# Mutating a minibinder against a Bacillota glucokinase

The starting design was a 70-residue minibinder modelled against glucokinase from Bacillota.

Target sequence: MEELTGMKVAAGNDANVAALGEMWLGAGKGHKDLIMVTLGTGVGGGVIVNGQPLTGAHGAGGEIGHLCVNYEEEEHCGCGKQGCLEQYASATGIARLARKRLAADDTASVLRDKETIDAKAVFDALKEGDRLSEEIVEEFGRYLGYAMANLAAVTDPSVIVIGGGVSKAGSILLGYIEKYFAEKVFFANKETKFVLAKLGNDAGICGAARLIL

Starting binder: SRHYDIRFDGISRGVEVDDDTDDIILPEPMRGLSDAEQRRIKRAFAVLVEMQEAGATNEETRARLMEVLR

Backbone model:
Amino acid sequence: MEELTGMKVAAGNDANVAALGEMWLGAGKGHKDLIMVTLGTGVGGGVIVNGQPLTGAHGAGGEIGHLCVNYEEEEHCGCGKQGCLEQYASATGIARLARKRLAADDTASVLRDKETIDAKAVFDALKEGDRLSEEIVEEFGRYLGYAMANLAAVTDPSVIVIGGGVSKAGSILLGYIEKYFAEKVFFANKETKFVLAKLGNDAGICGAARLIL
Amino acid sequence: SRHYDIRFDGISRGVEVDDDTDDIILPEPMRGLSDAEQRRIKRAFAVLVEMQEAGATNEETRARLMEVLR
């Protein structure tokens, strides 16, 4: 009863389950203190402390997409708040940054030739040397890196695992996040590592299996 | 193989089931586990599928899991 009840509490967040999967069989293997960040349509978060998912009193532990990272933001997040990390660092957030940057002036960019601007287009353009796309990715990296530095002060993770569709951009993504993390990180957390998630779509089912065992 | 969506205790996850044997097909990351661990996981997922198809409550499913995984 208590073991399955503990499983129920621990499973209150899908991202926590994926984090447990990555810790067990994926990129978090060998670590007991980690933060998983899923960069998809929104920003999901799973937090593991001393090998245990951080579920919270309301099952909302790890809802990092809703951290306020811009107190001056006037546009509303889908959750109803203003200034959530998700508005900047998700796939839709990156597309939003791109649209705003392109509208700000006439600076040349291959992105202006695209019918639609999504996160993949931004990272593809970055890899081709597009300077405007680099500005957009720098802004993304700043919001996410600063947010991770703040979270590191709370949970002191040994590793931060970056997953979700945006992470398909590859290791170039990590460099932009790590740069801003290092700028704001508390000195005791400076050794925290950033890695790409390994399990992809299997992370959740692996985490669920771990909880049942 | 066929895809089966398990919903249990607020978690929604897909498992693959062999069309011919109805056995649970474990994803690649789990295939490095011991045979005993793999059988235990397959047994647990099979219970979840069976109980969901029977329309069982979460409470009934939890009780069955505890019994099978004892």

The binder's first helix (R40, I41, A44, F45) lay against the target's C-terminal residues I205, A209, I212 and L213. The preceding loop (P27, P29, M30, L33) covered target W24, L25, L199, D202 and C206, among others. On the second strand, binder R13 formed a salt bridge with target D14, while the second helix reached the target's N-terminus.

All structures and changes in binding described here were predicted, not measured. Each step was made on, and compared with, the best design so far, called the working design. Mutations always refer to the binder.

## Step 1: L48F/L69V

L48 in the first helix and L69 in the second both only grazed target I212. Replacing them was expected to leave affinity about the same, so neither mutation was kept. F48 reached target M7 and V69 met target L4, but these added contacts brought no evident net benefit.

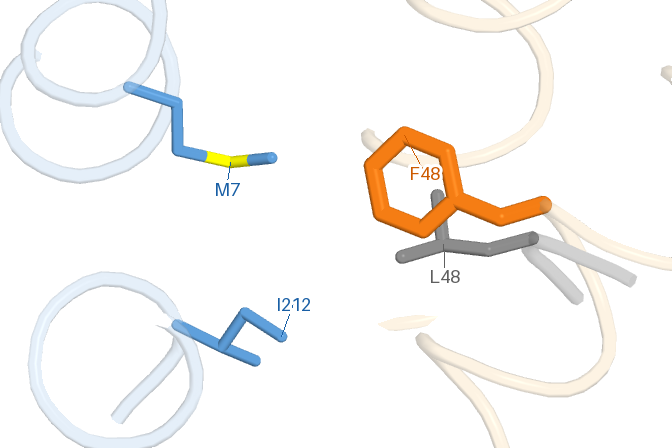
L48F near target M7 and I212, with the old side chain in gray, the new one in orange and target residues in blue. Throughout, dashed lines are the polar contacts of just the one model drawn; the text follows the consensus of the predictions, so the two can differ.

## Step 2: E16R/A44Y

E16, on the second strand, had no lasting contact with the target, and A44 rested on target I212. The pair was expected to enhance affinity and entered the working design. R16 still made no stable contact, and Y44 stayed on I212. Binder R13 gave up its salt bridge and settled on target A208, while binder S12 gained a backbone hydrogen bond to target D14. This rearrangement may have mattered, but neither mutation could be credited alone.

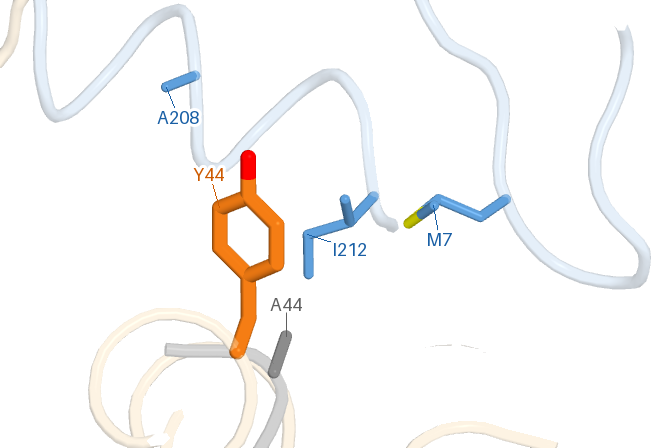
A44Y with target M7, A208 and I212.

## Step 3: M30L

M30, in the loop, lay on target I205, C206 and A209. Leucine here was expected to help, and it was carried forward. L30 kept C206 and A209 but traded I205 for target W24. A branched, less flexible side chain probably suited this nonpolar patch better.

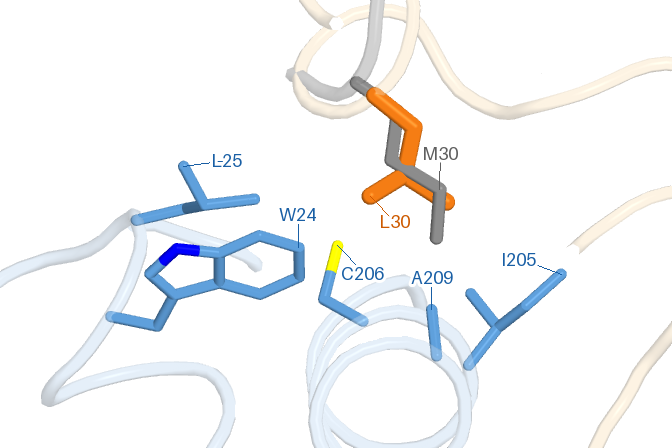
M30L among target W24, L25, I205, C206 and A209.

## Step 4: I41L/Y44V

In the first helix, I41 contacted target A209 and L213, and Y44 now touched target M7 and I212. These mutations were expected to reduce affinity and were dropped. L41 added I212, V44 lost M7, and the binder shifted. Binder R40 also lost a hydrogen bond to the backbone of target I212, so reshaping this helix face may have disturbed its seating.

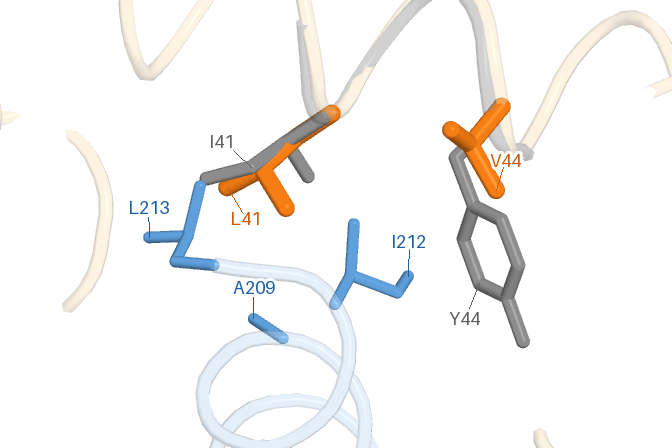
I41L/Y44V by target A209, I212 and L213, with the old binder laid onto the new pose.

## Step 5: D9E/I41F

Loop residue D9 brushed target K8, and I41 sat on target A209 and L213. The combination was expected to hurt badly and was discarded. E9 remained peripheral, while F41 left L213 for target I205. Binder F8, R13 and P27 all lost contacts. The ring may have been too bulky for position 41, though it was not tested alone.

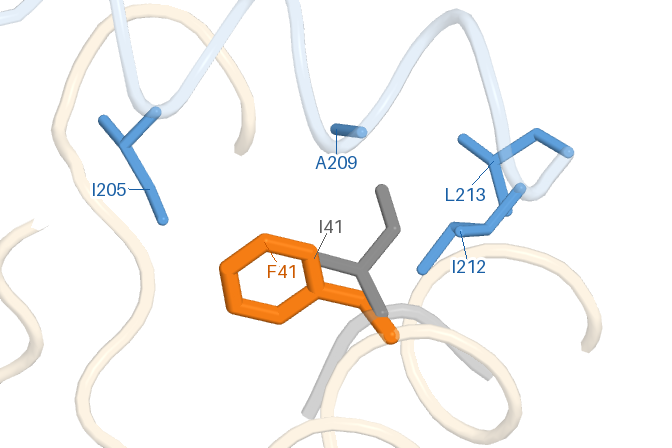
I41F with target I205, A209, I212 and L213.

## Step 6: R40Q

R40 lay against target I212 and hydrogen-bonded to its backbone. Glutamine was expected to reduce affinity, so arginine stayed. Q40 hardly reached I212 and lacked the hydrogen bond. Arginine's length and charge probably suited the exposed carbonyls at the end of the target helix.

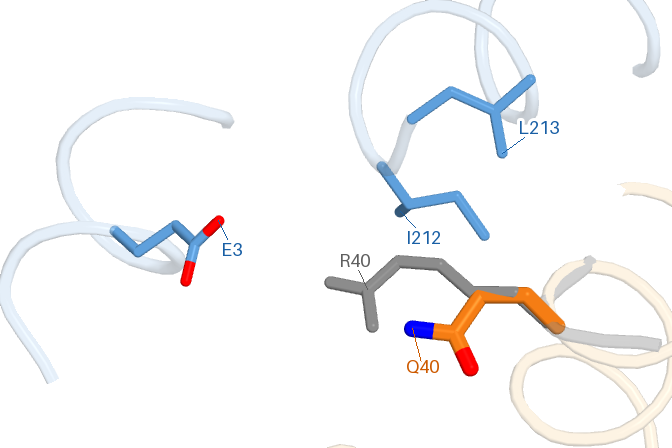
R40Q near target E3, I212 and L213.

## Step 7: M66R

M66, in the second helix, rested on target M1 and L4. Arginine was expected to make little difference and was not adopted. R66 kept L4, added target T5 and formed a salt bridge with target E2. An exposed salt bridge often gains little over contact with water, which might explain the tie.

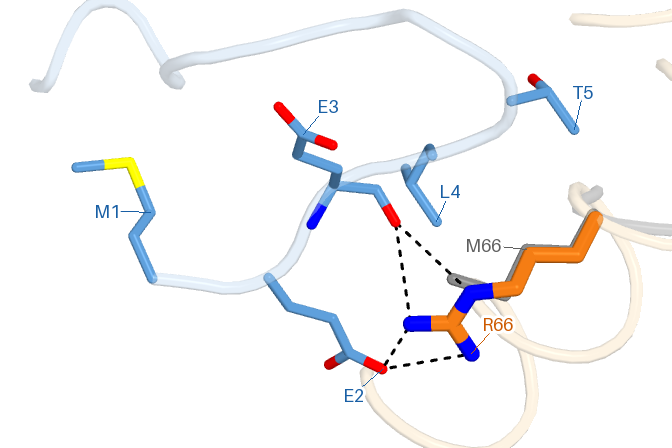
M66R beside target residues M1 to T5.

## Step 8: E37Q

E37, in the first helix, leaned on target L213. No real change in affinity was expected from glutamine, and the working design stood. Q37 made the same contact, suggesting that the charge mattered little.

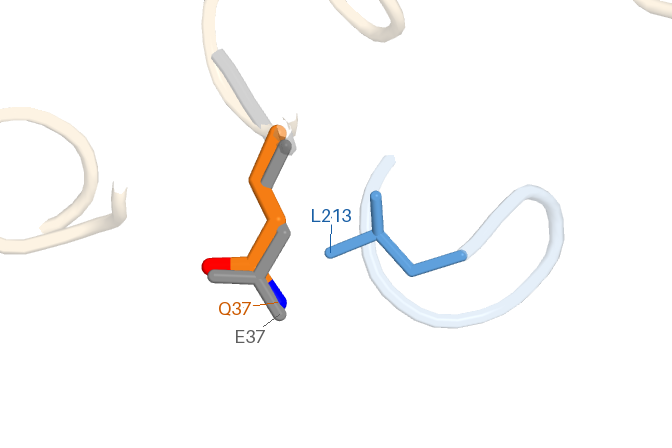
E37Q next to target L213.

## Step 9: P29R/L33F

In the loop, P29 contacted target L25, L199 and C206, and L33 touched target W24. The pair was expected to reduce affinity sharply and was set aside. R29 hydrogen-bonded to the backbone of L25 but lost C206, while F33 spanned W24 and L25. Losing proline's compact, rigid ring could have outweighed these additions, although F33 may have shared the blame.

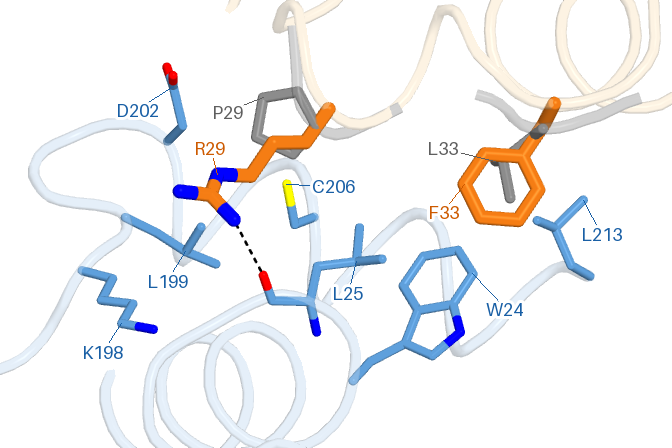
P29R/L33F with target residues including W24, L25, L199 and C206.

## Step 10: S12R/P29L

S12, on the second strand, made a backbone hydrogen bond to target D14, and P29 sat on target L25, L199 and C206. These mutations were expected to hurt considerably and were not kept. The binder shifted, R12 found no stable partner, and L29 moved onto target W24 and A209, retaining only C206. Proline may have been holding the loop in place, but the lost hydrogen bond offered another explanation.

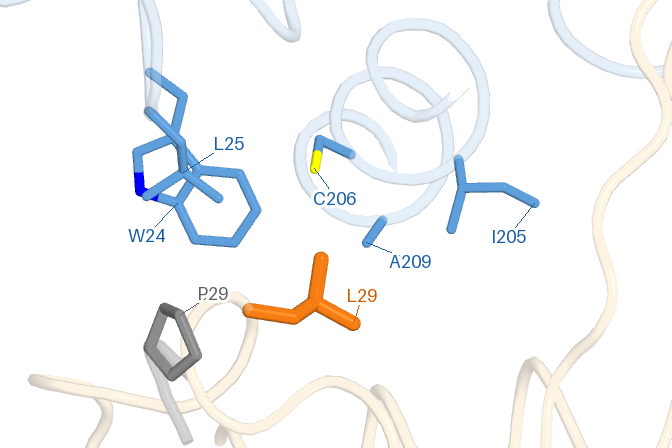
P29L by target W24, L25, I205, C206 and A209, with the old binder laid onto the new pose.

## Step 11: L30M/R40V

L30 touched target W24, C206 and A209, while R40 bonded to the backbone of target I212. Together the mutations were expected to reduce affinity, and both were dropped. M30 swapped W24 back for target I205, and V40 only skimmed target I212 and L213. Both probably cost something, in keeping with steps 3 and 6.

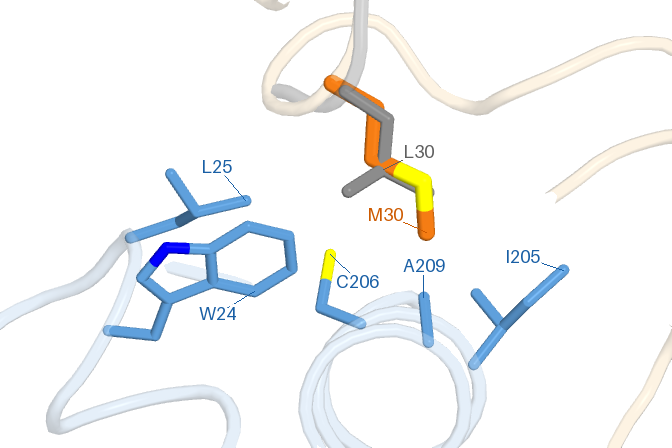
L30M among target W24, L25, I205, C206 and A209.

## Step 12: I41Y/R62T

I41 rested on target A209 and L213, whereas R62, in the second helix, no longer had a consistent contact. The pair was expected to hurt severely and was rejected. The binder could not be placed reliably, so no new contacts could be read. A large ring with a hydroxyl at nonpolar position 41 was the likelier cause.

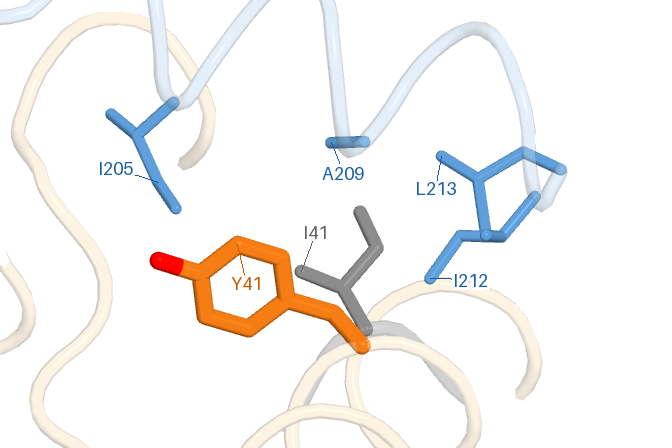
I41Y with target I205, A209, I212 and L213.

## Step 13: L33I/M66Y

L33 lay on target W24, and M66 on target M1 and L4. Affinity was expected to fall, leaving the working design unchanged. I33 kept W24, Y66 contacted target E2 and L4, and binder R13 slipped off target A208. These modest differences did not clearly explain the loss.

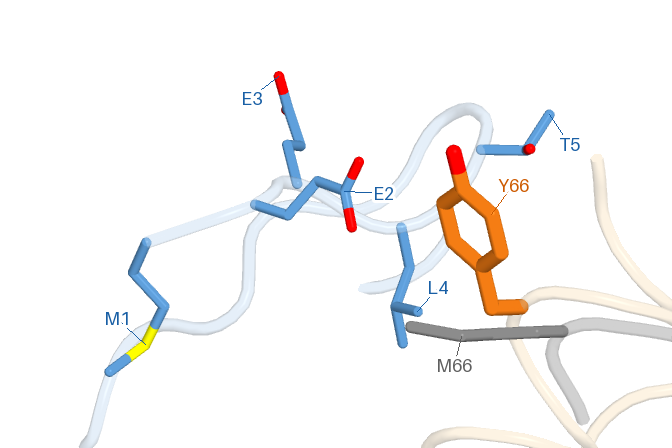
M66Y beside target residues M1 to T5.

## Step 14: R13K/I41R

R13 touched target A208, and I41 touched target A209 and L213. This pair was expected to reduce affinity greatly and was discarded. No trustworthy binding arrangement emerged. Putting a charge on the nonpolar surface under position 41 seemed more disruptive than exchanging arginine for lysine, though the two were not separated.

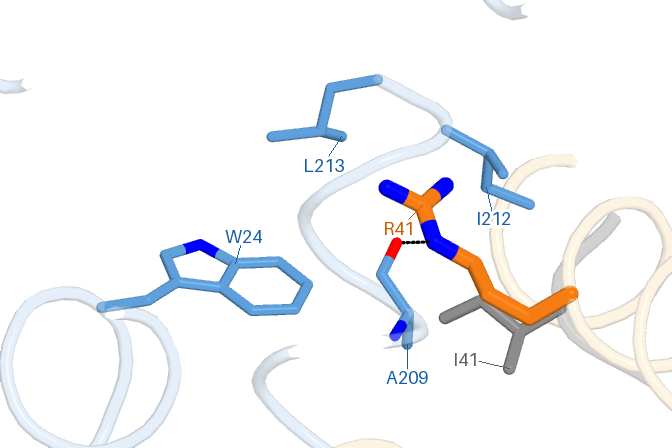
I41R near target W24, A209, I212 and L213.

## Step 15: R13F/Y44G

R13 lay on target A208, and Y44 on target M7 and I212. The mutations were expected to enhance affinity, and both joined the working design. F13 covered target I205 as well as A208, G44 scarcely touched I212, and binder F45 regained target A209. The ring at 13 plausibly suited this nonpolar surface, while removing tyrosine may have let the helix settle. Either way, bulk at 44 was not required.

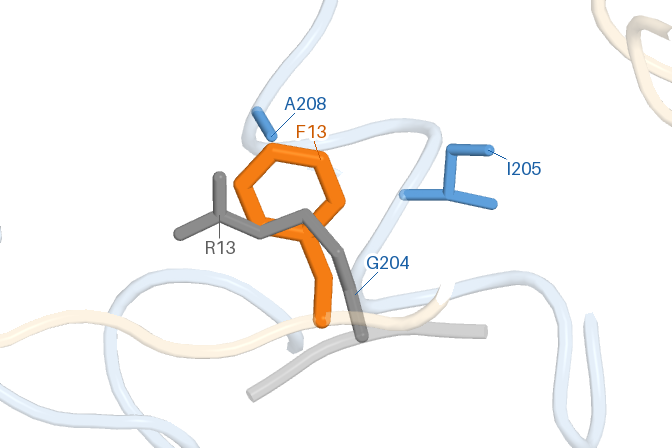
R13F with target G204, I205 and A208.

## Step 16: S12H/P27D

S12 now hydrogen-bonded to target D14 through both backbone and side chain, and loop residue P27 contacted target D202 and I205. The pair was expected to neither help nor hurt and was not carried forward. H12 kept the backbone bond, while D27 lost steady contact. New contacts from binder P29 to target L25 and binder L30 to target I205 may have compensated.

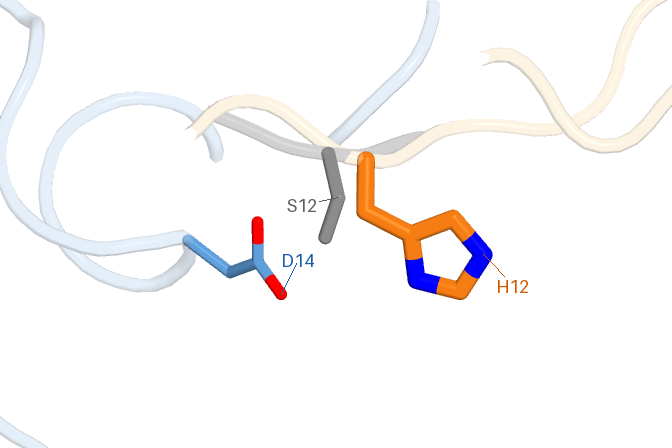
S12H beside target D14.

## Step 17: F13D/F45M

F13 covered target I205 and A208, and F45 spanned target I205, A208, A209 and I212. Replacing both was expected to hurt, so the phenylalanines stayed. D13 touched target G204 and I205, neither new residue reached A208, and binder S12 lost its backbone bond to target D14. Thinner nonpolar coverage and a carboxylate near D14 were both plausible causes.

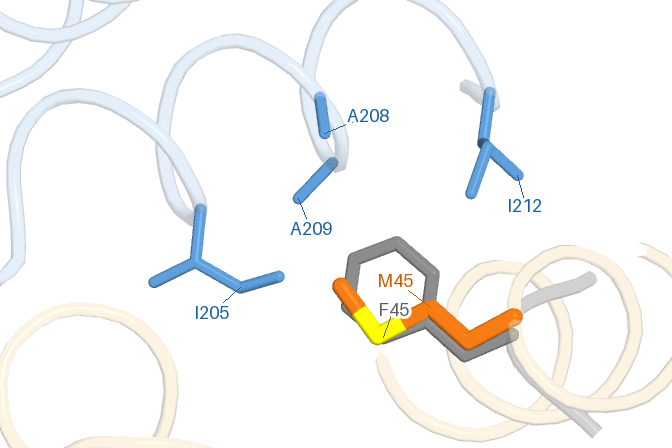
F45M over target I205, A208, A209 and I212.

## Step 18: F45Y

F45 sat against target I205, A208, A209 and I212. Adding a hydroxyl was expected to reduce affinity, and it was not kept. Y45 preserved those contacts and even hydrogen-bonded to the backbone of I205 and A209. Those backbone groups were presumably already satisfied within their helix, so the new bonds may not have repaid the cost of burying a polar group.

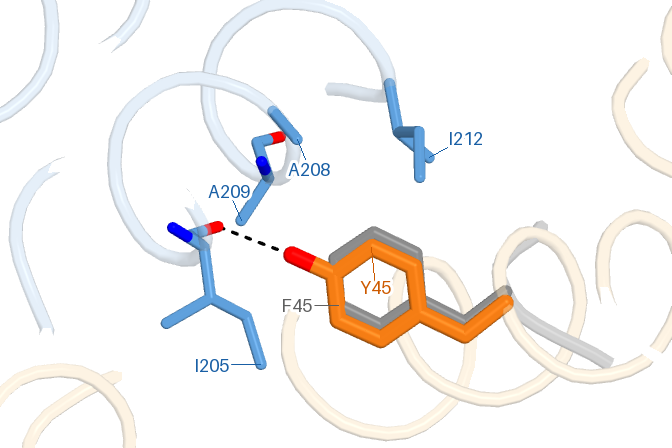
F45Y over target I205, A208, A209 and I212.

## The best design

The design from step 15 was the best overall. It differed from the start by R13F/E16R/M30L/A44G, had a confidently modelled interface, and was expected to bind far more strongly.

Final binder: SRHYDIRFDGISFGVRVDDDTDDIILPEPLRGLSDAEQRRIKRGFAVLVEMQEAGATNEETRARLMEVLR

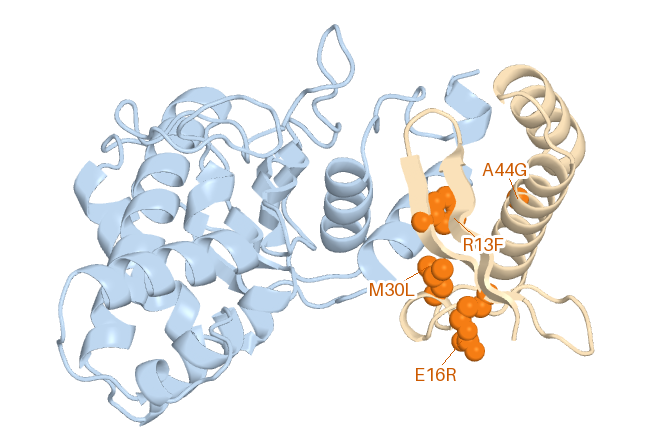
The final complex, with the target in pale blue, the binder in pale orange and side chains that differ from the start as orange spheres.

## What this target wants

The predictions favored nonpolar side chains fitted closely to the target's C-terminal helix and nearby W24. Binder F45 and F13 covered target I205 and A208, binder I41 sat on target A209 and L213, and binder L30 linked target W24, C206 and A209. Single mutations supported phenylalanine over tyrosine at 45, leucine over methionine at 30, and arginine over glutamine at 40, where it reached the backbone of target I212.

Support for F13, I41 and P29 came only from paired mutations, but every design that replaced I41 or P29 was expected to lose affinity. Binder L33 on target W24 and the backbone bond from binder position 12 to target D14 also looked worth preserving. Position 44 could be as small as glycine, 37 tolerated loss of its charge, and 66 accepted arginine.

The predictions argued against rings or charges at 41, polar groups on the central nonpolar patch, and shorter side chains at 40. They did not reward the extra salt bridge at the rim, and the starting salt bridge to target D14 was dispensable.